Substitutions in a minibinder against a Tachysurus UBC core domain-containing protein

Target sequence: MADMQVLINLEAFTDDTELVDFVRGIRLQNEWLCLQKDPPPGMTLKERRDQNTITEWVIELKGPPRTWYEGQKFQLLFTFGSRYPYEPPQVMFTGENIPANPLVYNNGHIRLSSLTEHWTPGLTVRCWCFSIIGILYTGNLKKRKWRWWWWKHGSE

Starting binder sequence: MPDPTAGPDESPERARQKRLQYRAEKAELLRQVADYLREQGESDEAVAAGVAEYRRELRADLLEVYRDQADDPDSPLAIYFAIMLGLR

A model of the two together, with the target as the first chain:
Amino acid sequence: MADMQVLINLEAFTDDTELVDFVRGIRLQNEWLCLQKDPPPGMTLKERRDQNTITEWVIELKGPPRTWYEGQKFQLLFTFGSRYPYEPPQVMFTGENIPANPLVYNNGHIRLSSLTEHWTPGLTVRCWCFSIIGILYTGNLKKRKWRWWWWKHGSE
Amino acid sequence: MPDPTAGPDESPERARQKRLQYRAEKAELLRQVADYLREQGESDEAVAAGVAEYRRELRADLLEVYRDQADDPDSPLAIYFAIMLGLR
Repeated sequence: MADMQVLINLEAFTDDTELVDFVRGIRLQNEWLCLQKDPPPGMTLKERRDQNTITEWVIELKGPPRTWYEGQKFQLLFTFGSRYPYEPPQVMFTGENIPANPLVYNNGHIRLSSLTEHWTPGLTVRCWCFSIIGILYTGNLKKRKWRWWWWKHGSE
Repeated sequence: MPDPTAGPDESPERARQKRLQYRAEKAELLRQVADYLREQGESDEAVAAGVAEYRRELRADLLEVYRDQADDPDSPLAIYFAIMLGLR
């Protein structure tokens, strides 16, 4: 019964684009609900925008404790194209406060290109959120020598 | 077989992909340090020494925050730090 109904529903799609869009919508809704229920440390869901085949999420991230980012707030913009989750989302820091970090460009884009080459649909926004928190910890060098060095490098 | 880097609710495949991703992040970070030192005109020996110093400082910082996760070693952050440290 349920298997026949599922097969009938899948046959209602007229091409691969409609099927991908349907899967994308279900996946995005499930991920949003999971993030609301159990957000990563220091993160707050702020906004969701849906416009045709483009979805955007704005997530606020507090600078992690015991880092030089402590007391700062950053904004992350996730952008989901029409082929999510088969293609990765775009993620960047946005707004007025871009963290100075060796893996963050001064325009807010994050140096994850070599990592996104191994994207699979099994990876999630939640996984990326923890990677981004980790990037702020890994770029937090306590010694002034390295901090001065990355301030100079990362602001370019 | 269970993946030792998997969280309690993760499939082995997701755990493996996270491990590959996090290790690649570390490699990329170290490559950026080396490239920066080369751009400053440092000799090959100075680049190697600088990367080694950065790696030691990174490890010390990551160990500190990893120890802060002692009460929940299977949390997503604890797993991230363990992979970055080569412990999992």

All structures here are computed, and the effects on binding are estimates drawn from them that have not been tested by experiment.

1. L20A, in binder helix 1, has a strongly negative predicted effect against the starting design. L20 makes no stable contact with the target, yet with alanine the complex can no longer be modeled reliably. The contacts do not explain this, though the leucine may support the binder's own fold. The starting design remains the incumbent.

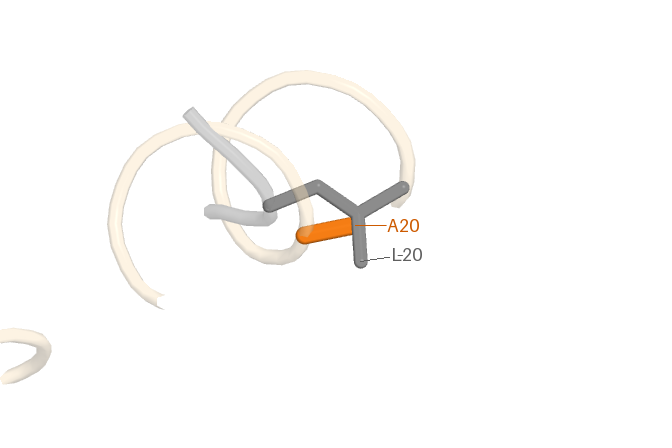
L20A, with no target residue near enough to draw; close-ups show the old side chain in gray, the new one in orange and target residues in blue. Throughout, dashed lines are the polar contacts of just the one model drawn; the text goes by what most predictions agree on, which may be fewer bonds.

2. Q17F, also in helix 1, ranks higher. The glutamine lies against target T120 and L123, whereas the phenylalanine keeps L123 and reaches C127 and W128. An aromatic ring probably suits this largely nonpolar patch better than a polar amide. Nearby, binder E13 picks up target G122, and binder Q21 gains a hydrogen bond to target S114. This candidate becomes the incumbent.

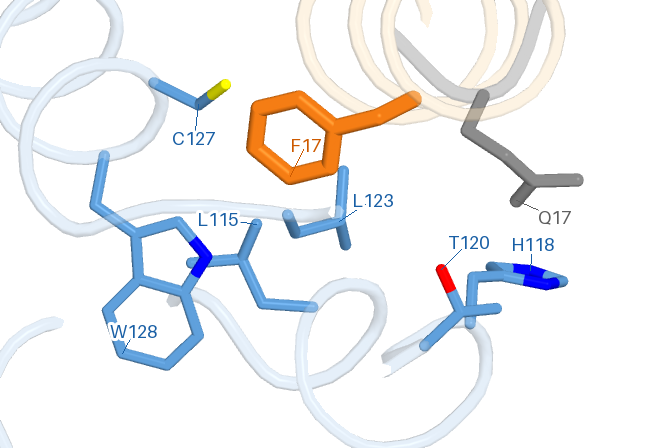
Q17F with target L115, H118, T120, L123, C127 and W128.

3. F17R/D68S is heavily disfavored by the calculation and is dropped. In the incumbent, F17 rests on target L123, C127 and W128, and D68 in helix 2 forms a salt bridge with target R66. The candidate has no dependable binding pose. A charge on the nonpolar patch and the removal of the acid are both plausible costs, and they cannot be separated here.

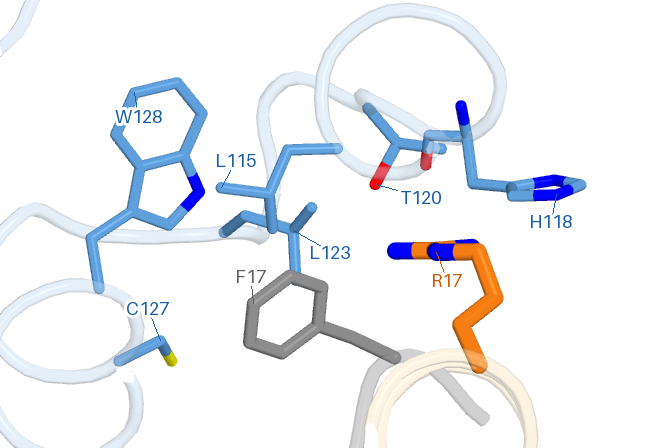
F17R, with the variant laid onto the earlier design's pose, near target L115, H118, L123, C127 and W128.

4. Y80F, in helix 3, ranks lower, so the tyrosine stays. Both rings lie against target G134, where the lack of a side chain lets them approach the helix closely. Only tyrosine also makes a hydrogen bond to the G134 backbone. The hydroxyl is the sole chemical difference, which makes that bond the likely reason for the preference.

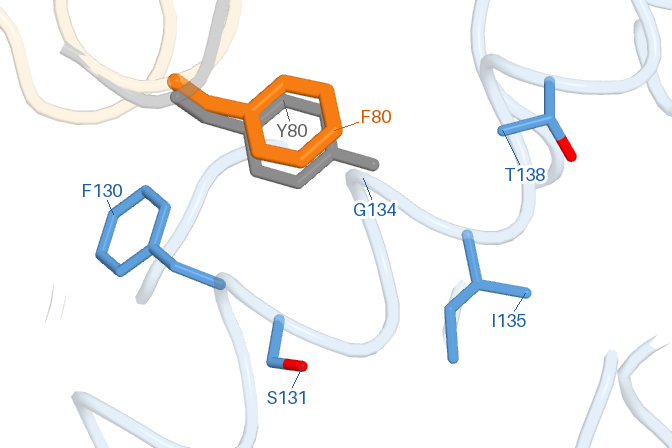
Y80F with target F130, S131, G134, I135 and T138.

5. P76S/F81L is predicted to be severely damaging and is not kept. Both positions lie in helix 3, with P76 against target F130 and F81 against target Y137. The candidate yields no trustworthy complex. Serine offers a more polar surface than proline, and leucine lacks a flat aromatic face, so either could weaken the packing on these target rings.

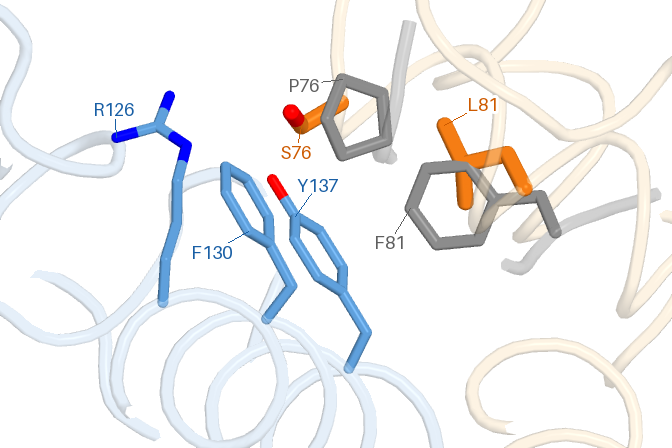
P76S/F81L with target R126, F130 and Y137.

6. With E53Y, in helix 2, the design ranks far worse, and the incumbent stands. E53 lies along target K145 and forms a salt bridge with it. Tyrosine removes the negative charge and adds a bulky ring, and the binder's placement becomes uncertain. This suggests that the lysine-bearing target loop is better met by an acid.

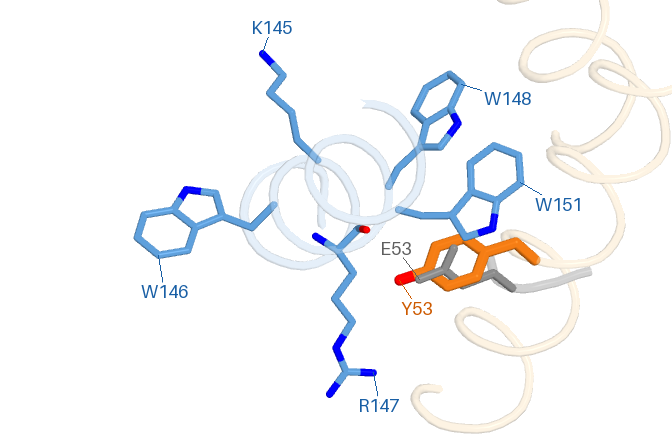
E53Y with target K145, W146, R147, W148 and W151.

7. For E13H/D68M, the predicted effect is strongly negative, and neither substitution is retained. Binder E13 touches target G122 and hydrogen bonds to its backbone, while binder D68 pairs with target R66. No reliable pose emerges without these two acids. Like candidate 3, this one replaces D68 and falls sharply, but each has a second substitution, so the importance of D68 is unresolved.

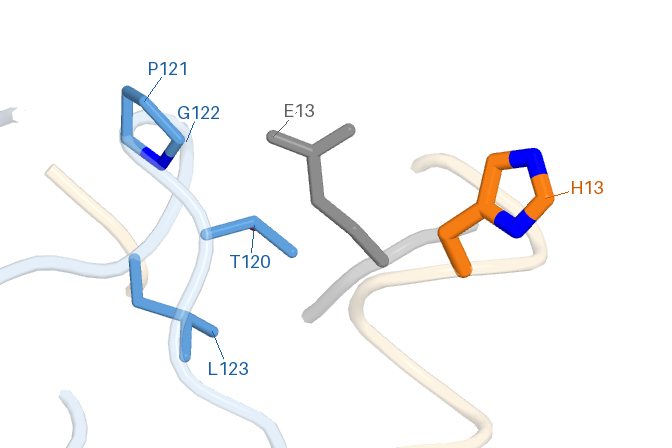
E13H, with the variant laid onto the earlier design's pose, near target T120, P121, G122 and L123.

8. A24D, in helix 1, is favored by the calculation and joins Q17F in the incumbent. Alanine only grazes target S114, while aspartate sits against it and hydrogen bonds to it. A short carboxylate is a good partner for a serine hydroxyl, which may account for the gain. The neighbors also rearrange: binder Q21 shifts its hydrogen bonding from target S114 to S131, binder Y22 moves from target S131 to T138, and binder E25 loses its bond to S131.

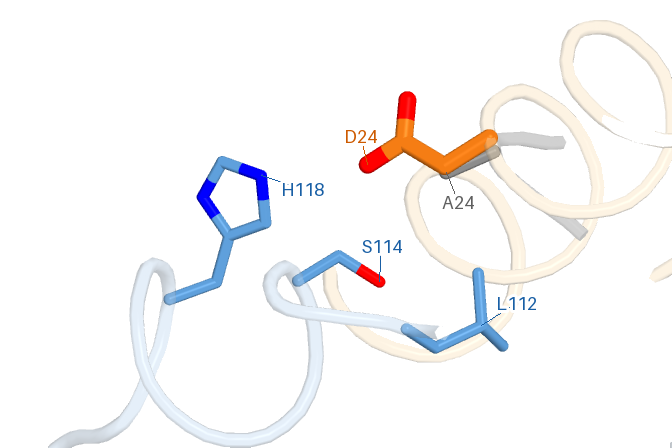
A24D with target L112, S114 and H118.

9. E25D, at the next position in helix 1, ranks much lower and is discarded. The glutamate lies across target L103, L112 and I135 and hydrogen bonds to T138. Aspartate has the same charge but is one methylene shorter, and it retains only L103. Binder Y22 and L62 also lose target T138, and binder F17 loses target H118. Reach appears essential here, both for covering the nonpolar residues and for delivering the carboxylate to the threonine.

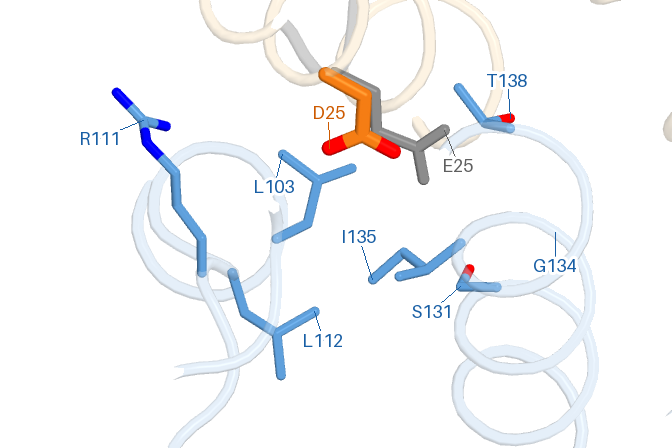
E25D with target L103, R111, L112, S131, G134, I135 and T138.

10. Y36D, further along helix 1, is predicted to be damaging, and Y36 is retained. The tyrosine rests against target W148 and W151. Aspartate keeps W148, trades W151 for W149 and forms a salt bridge with target K152. Elsewhere, binder F17 loses target L115 and binder Q21 loses its hydrogen bonds to target S131. The new charge pair apparently cannot make up for the missing ring and the shifted contacts.

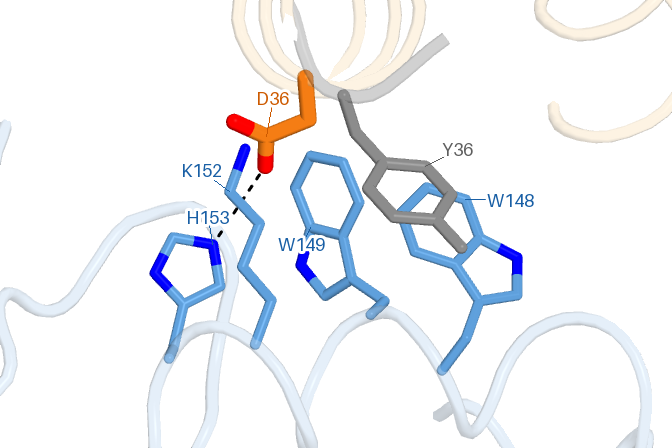
Y36D, with the old binder laid onto the new pose, near target W148, W149, K152 and H153.

11. The calculation strongly disfavors Y36A, leaving the incumbent unchanged. Alanine removes the ring that meets target W148 and W151, and the model no longer settles on a credible complex. Both replacements at this position suggest that the tryptophans prefer a broad aromatic partner. Aspartate may fare less badly because its salt bridge offers partial compensation.

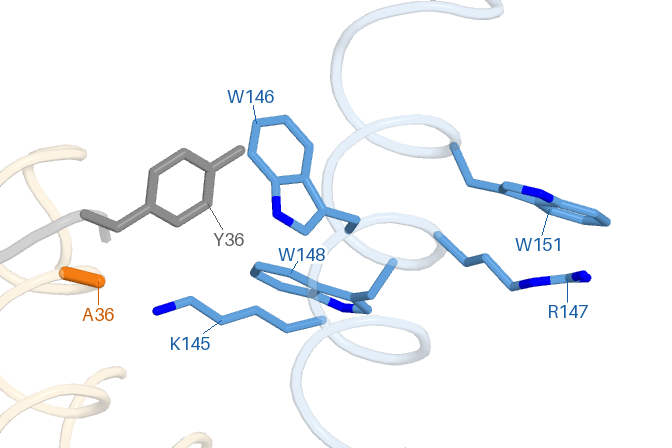
Y36A with target K145, W146, R147, W148 and W151.

12. Q21F/V65I ranks better, and both substitutions enter the incumbent. In helix 1, Q21 touches target L115 and hydrogen bonds to the side chain and backbone of S131. F21 gives up those bonds but still touches both residues and adds L112 and I135. In helix 2, I65 meets target Y137 just as valine does. Binder K18 and E28 gain target contacts, while binder Y22, L29 and L62 lose some. The wider nonpolar packing of F21 is a plausible source of the gain, but neither substitution is tested alone.

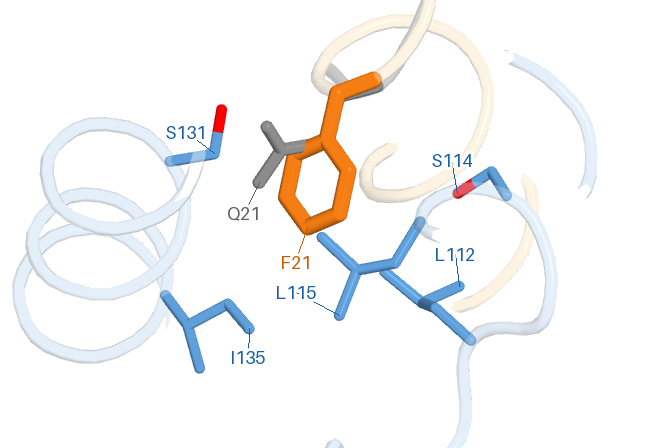
Q21F with target L112, S114, L115, S131 and I135.

13. G50A, in helix 2, has a large negative predicted effect and is rejected. The glycine makes only a glancing contact with target W146, and adding a methyl group leaves the binding pose unresolved. So faint a contact offers little explanation. There may be no room for a side chain, either beside the tryptophan or within the binder.

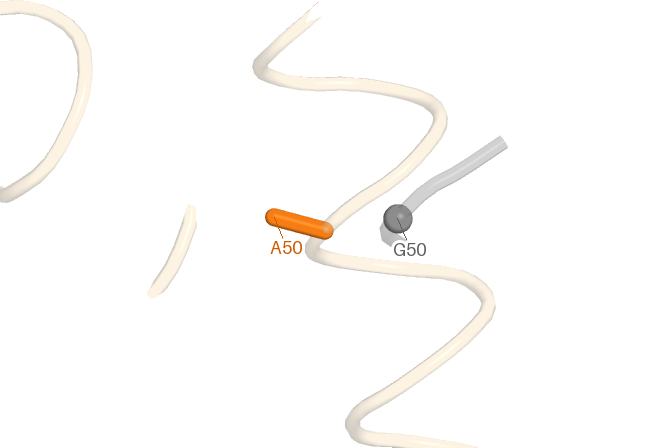
G50A, with no target residue close enough to be shown.

14. E57R, also in helix 2, ranks far below the incumbent and is set aside. E57 forms salt bridges with target K143 and K145 and a hydrogen bond with W146. With arginine, no convincing complex is obtained. The charge reversal probably turns attraction to this basic stretch into repulsion, in keeping with the result for E53Y.

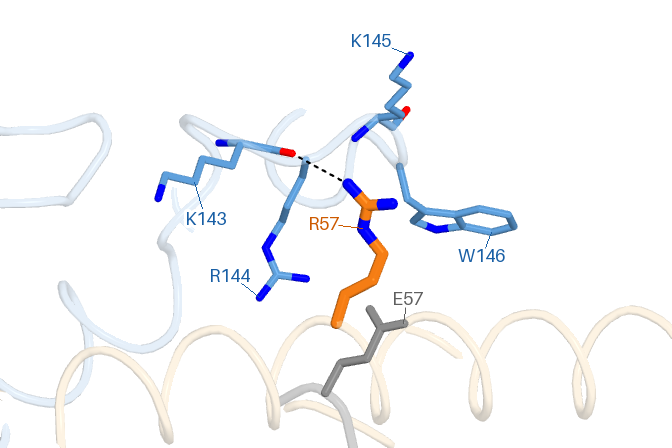
E57R with target K143, R144, K145 and W146.

15. F21W/A70D is predicted to be highly damaging, so F21 and A70 remain. Tryptophan keeps target L112, L115 and S131, but touches S114 and loses I135. Binder F17 loses target L115 and C127, and binder E13 loses target G122, although some contacts form farther away. The larger ring may fit poorly and displace this part of helix 1. Position 70, in a binder loop, has no lasting target contact as either residue, but an indirect effect of the aspartate cannot be excluded.

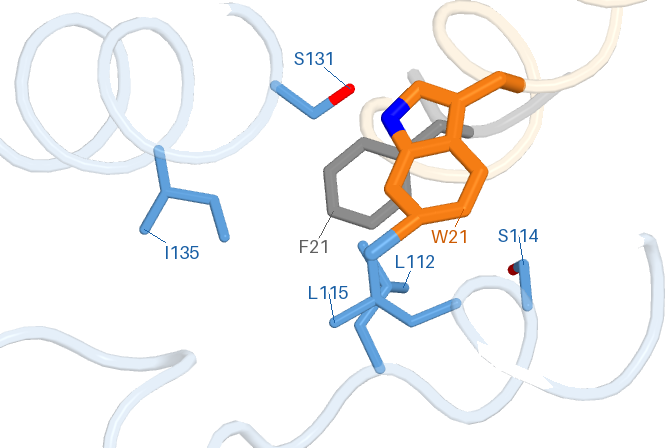
F21W with target L112, S114, L115, S131 and I135.

16. R14T/K18H, a pair in helix 1, is predicted to be advantageous and is carried into the incumbent. R14 hydrogen bonds to the backbone of target G122 and lies against L123 and C127, whereas T14 only brushes the latter two. H18 preserves the lysine's contact with C127 and adds a hydrogen bond to target S131, the serine that binder Q21 bonded to before its replacement. That bond may outweigh the arginine's lost contacts, but the gain can be assigned only to the pair.

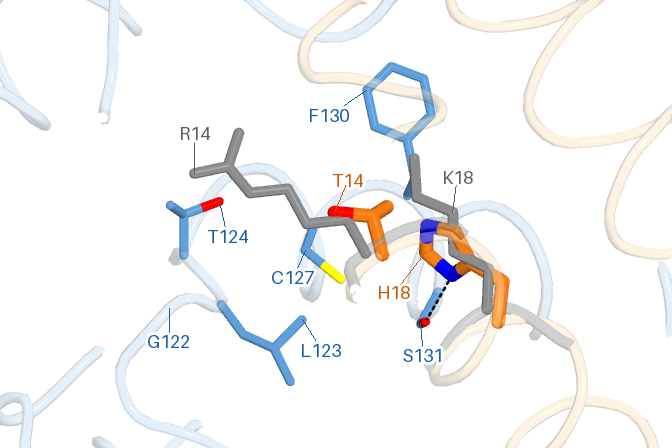
R14T/K18H with target G122, L123, T124, C127, F130 and S131.

17. R23D/E64D is predicted to be tolerated, ranking about level with the incumbent, and is not adopted. R23 in helix 1 only skims target H118, and E64 in helix 2 forms a salt bridge with target R66. Neither aspartate holds a stable target contact. Binder D68 now lies against R66 and binder L62 gains target Y137, which may offset the lost bridge.

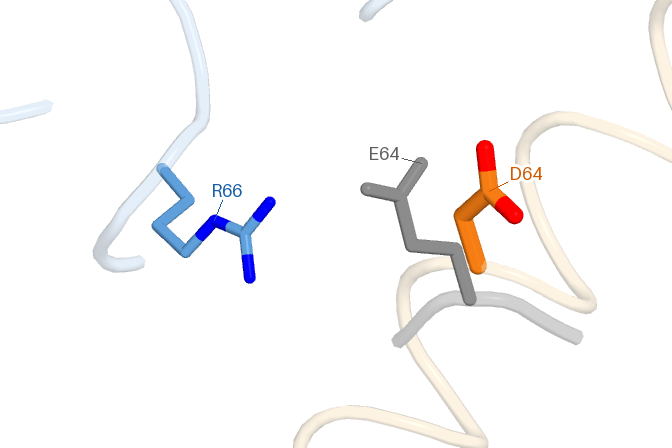
E64D with target R66.

The best design overall is candidate 16, which carries R14T/Q17F/K18H/Q21F/A24D/V65I. It ranks far higher than the starting design, and its interface is predicted with confidence.

Final binder sequence: MPDPTAGPDESPETARFHRLFYRDEKAELLRQVADYLREQGESDEAVAAGVAEYRRELRADLLEIYRDQADDPDSPLAIYFAIMLGLR

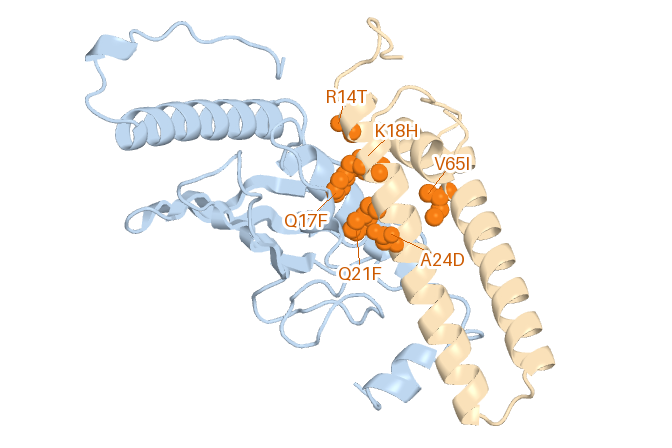
The whole final complex, with the target in pale blue, the binder in pale orange and the side chains that differ from the start as orange spheres.

For this target, the predictions favor a binder whose helix 1 combines aromatic packing with well-placed polar groups. Binder F17 covers target L115, H118, L123, C127 and W128, and binder F21 covers target L112, L115 and I135. Beside them, position 24 favors an aspartate for target S114, and position 25 needs the length of glutamate to reach target T138. Binder H18 supplies a hydrogen bond to target S131, although its benefit, like that of F21, is seen only in a double substitution.

Toward the target's C terminus, the models favor an aromatic residue at binder position 36 against W148, and acids at binder positions 53 and 57 facing the basic loop around K145 and W146. In helix 3, they prefer tyrosine to phenylalanine at position 80, over target G134. Binder P76 and F81 are worth keeping against target F130 and Y137, as is an acid near target R66, though the evidence comes from paired substitutions.

The calculations argue against shortening binder E25, removing the ring of Y36, replacing E53 with tyrosine or reversing the charge of E57, and less conclusively against arginine at 17 or tryptophan at 21. They also favor keeping binder L20 and G50, where alanine is predicted to be very costly even though the original residues show little target contact when tested.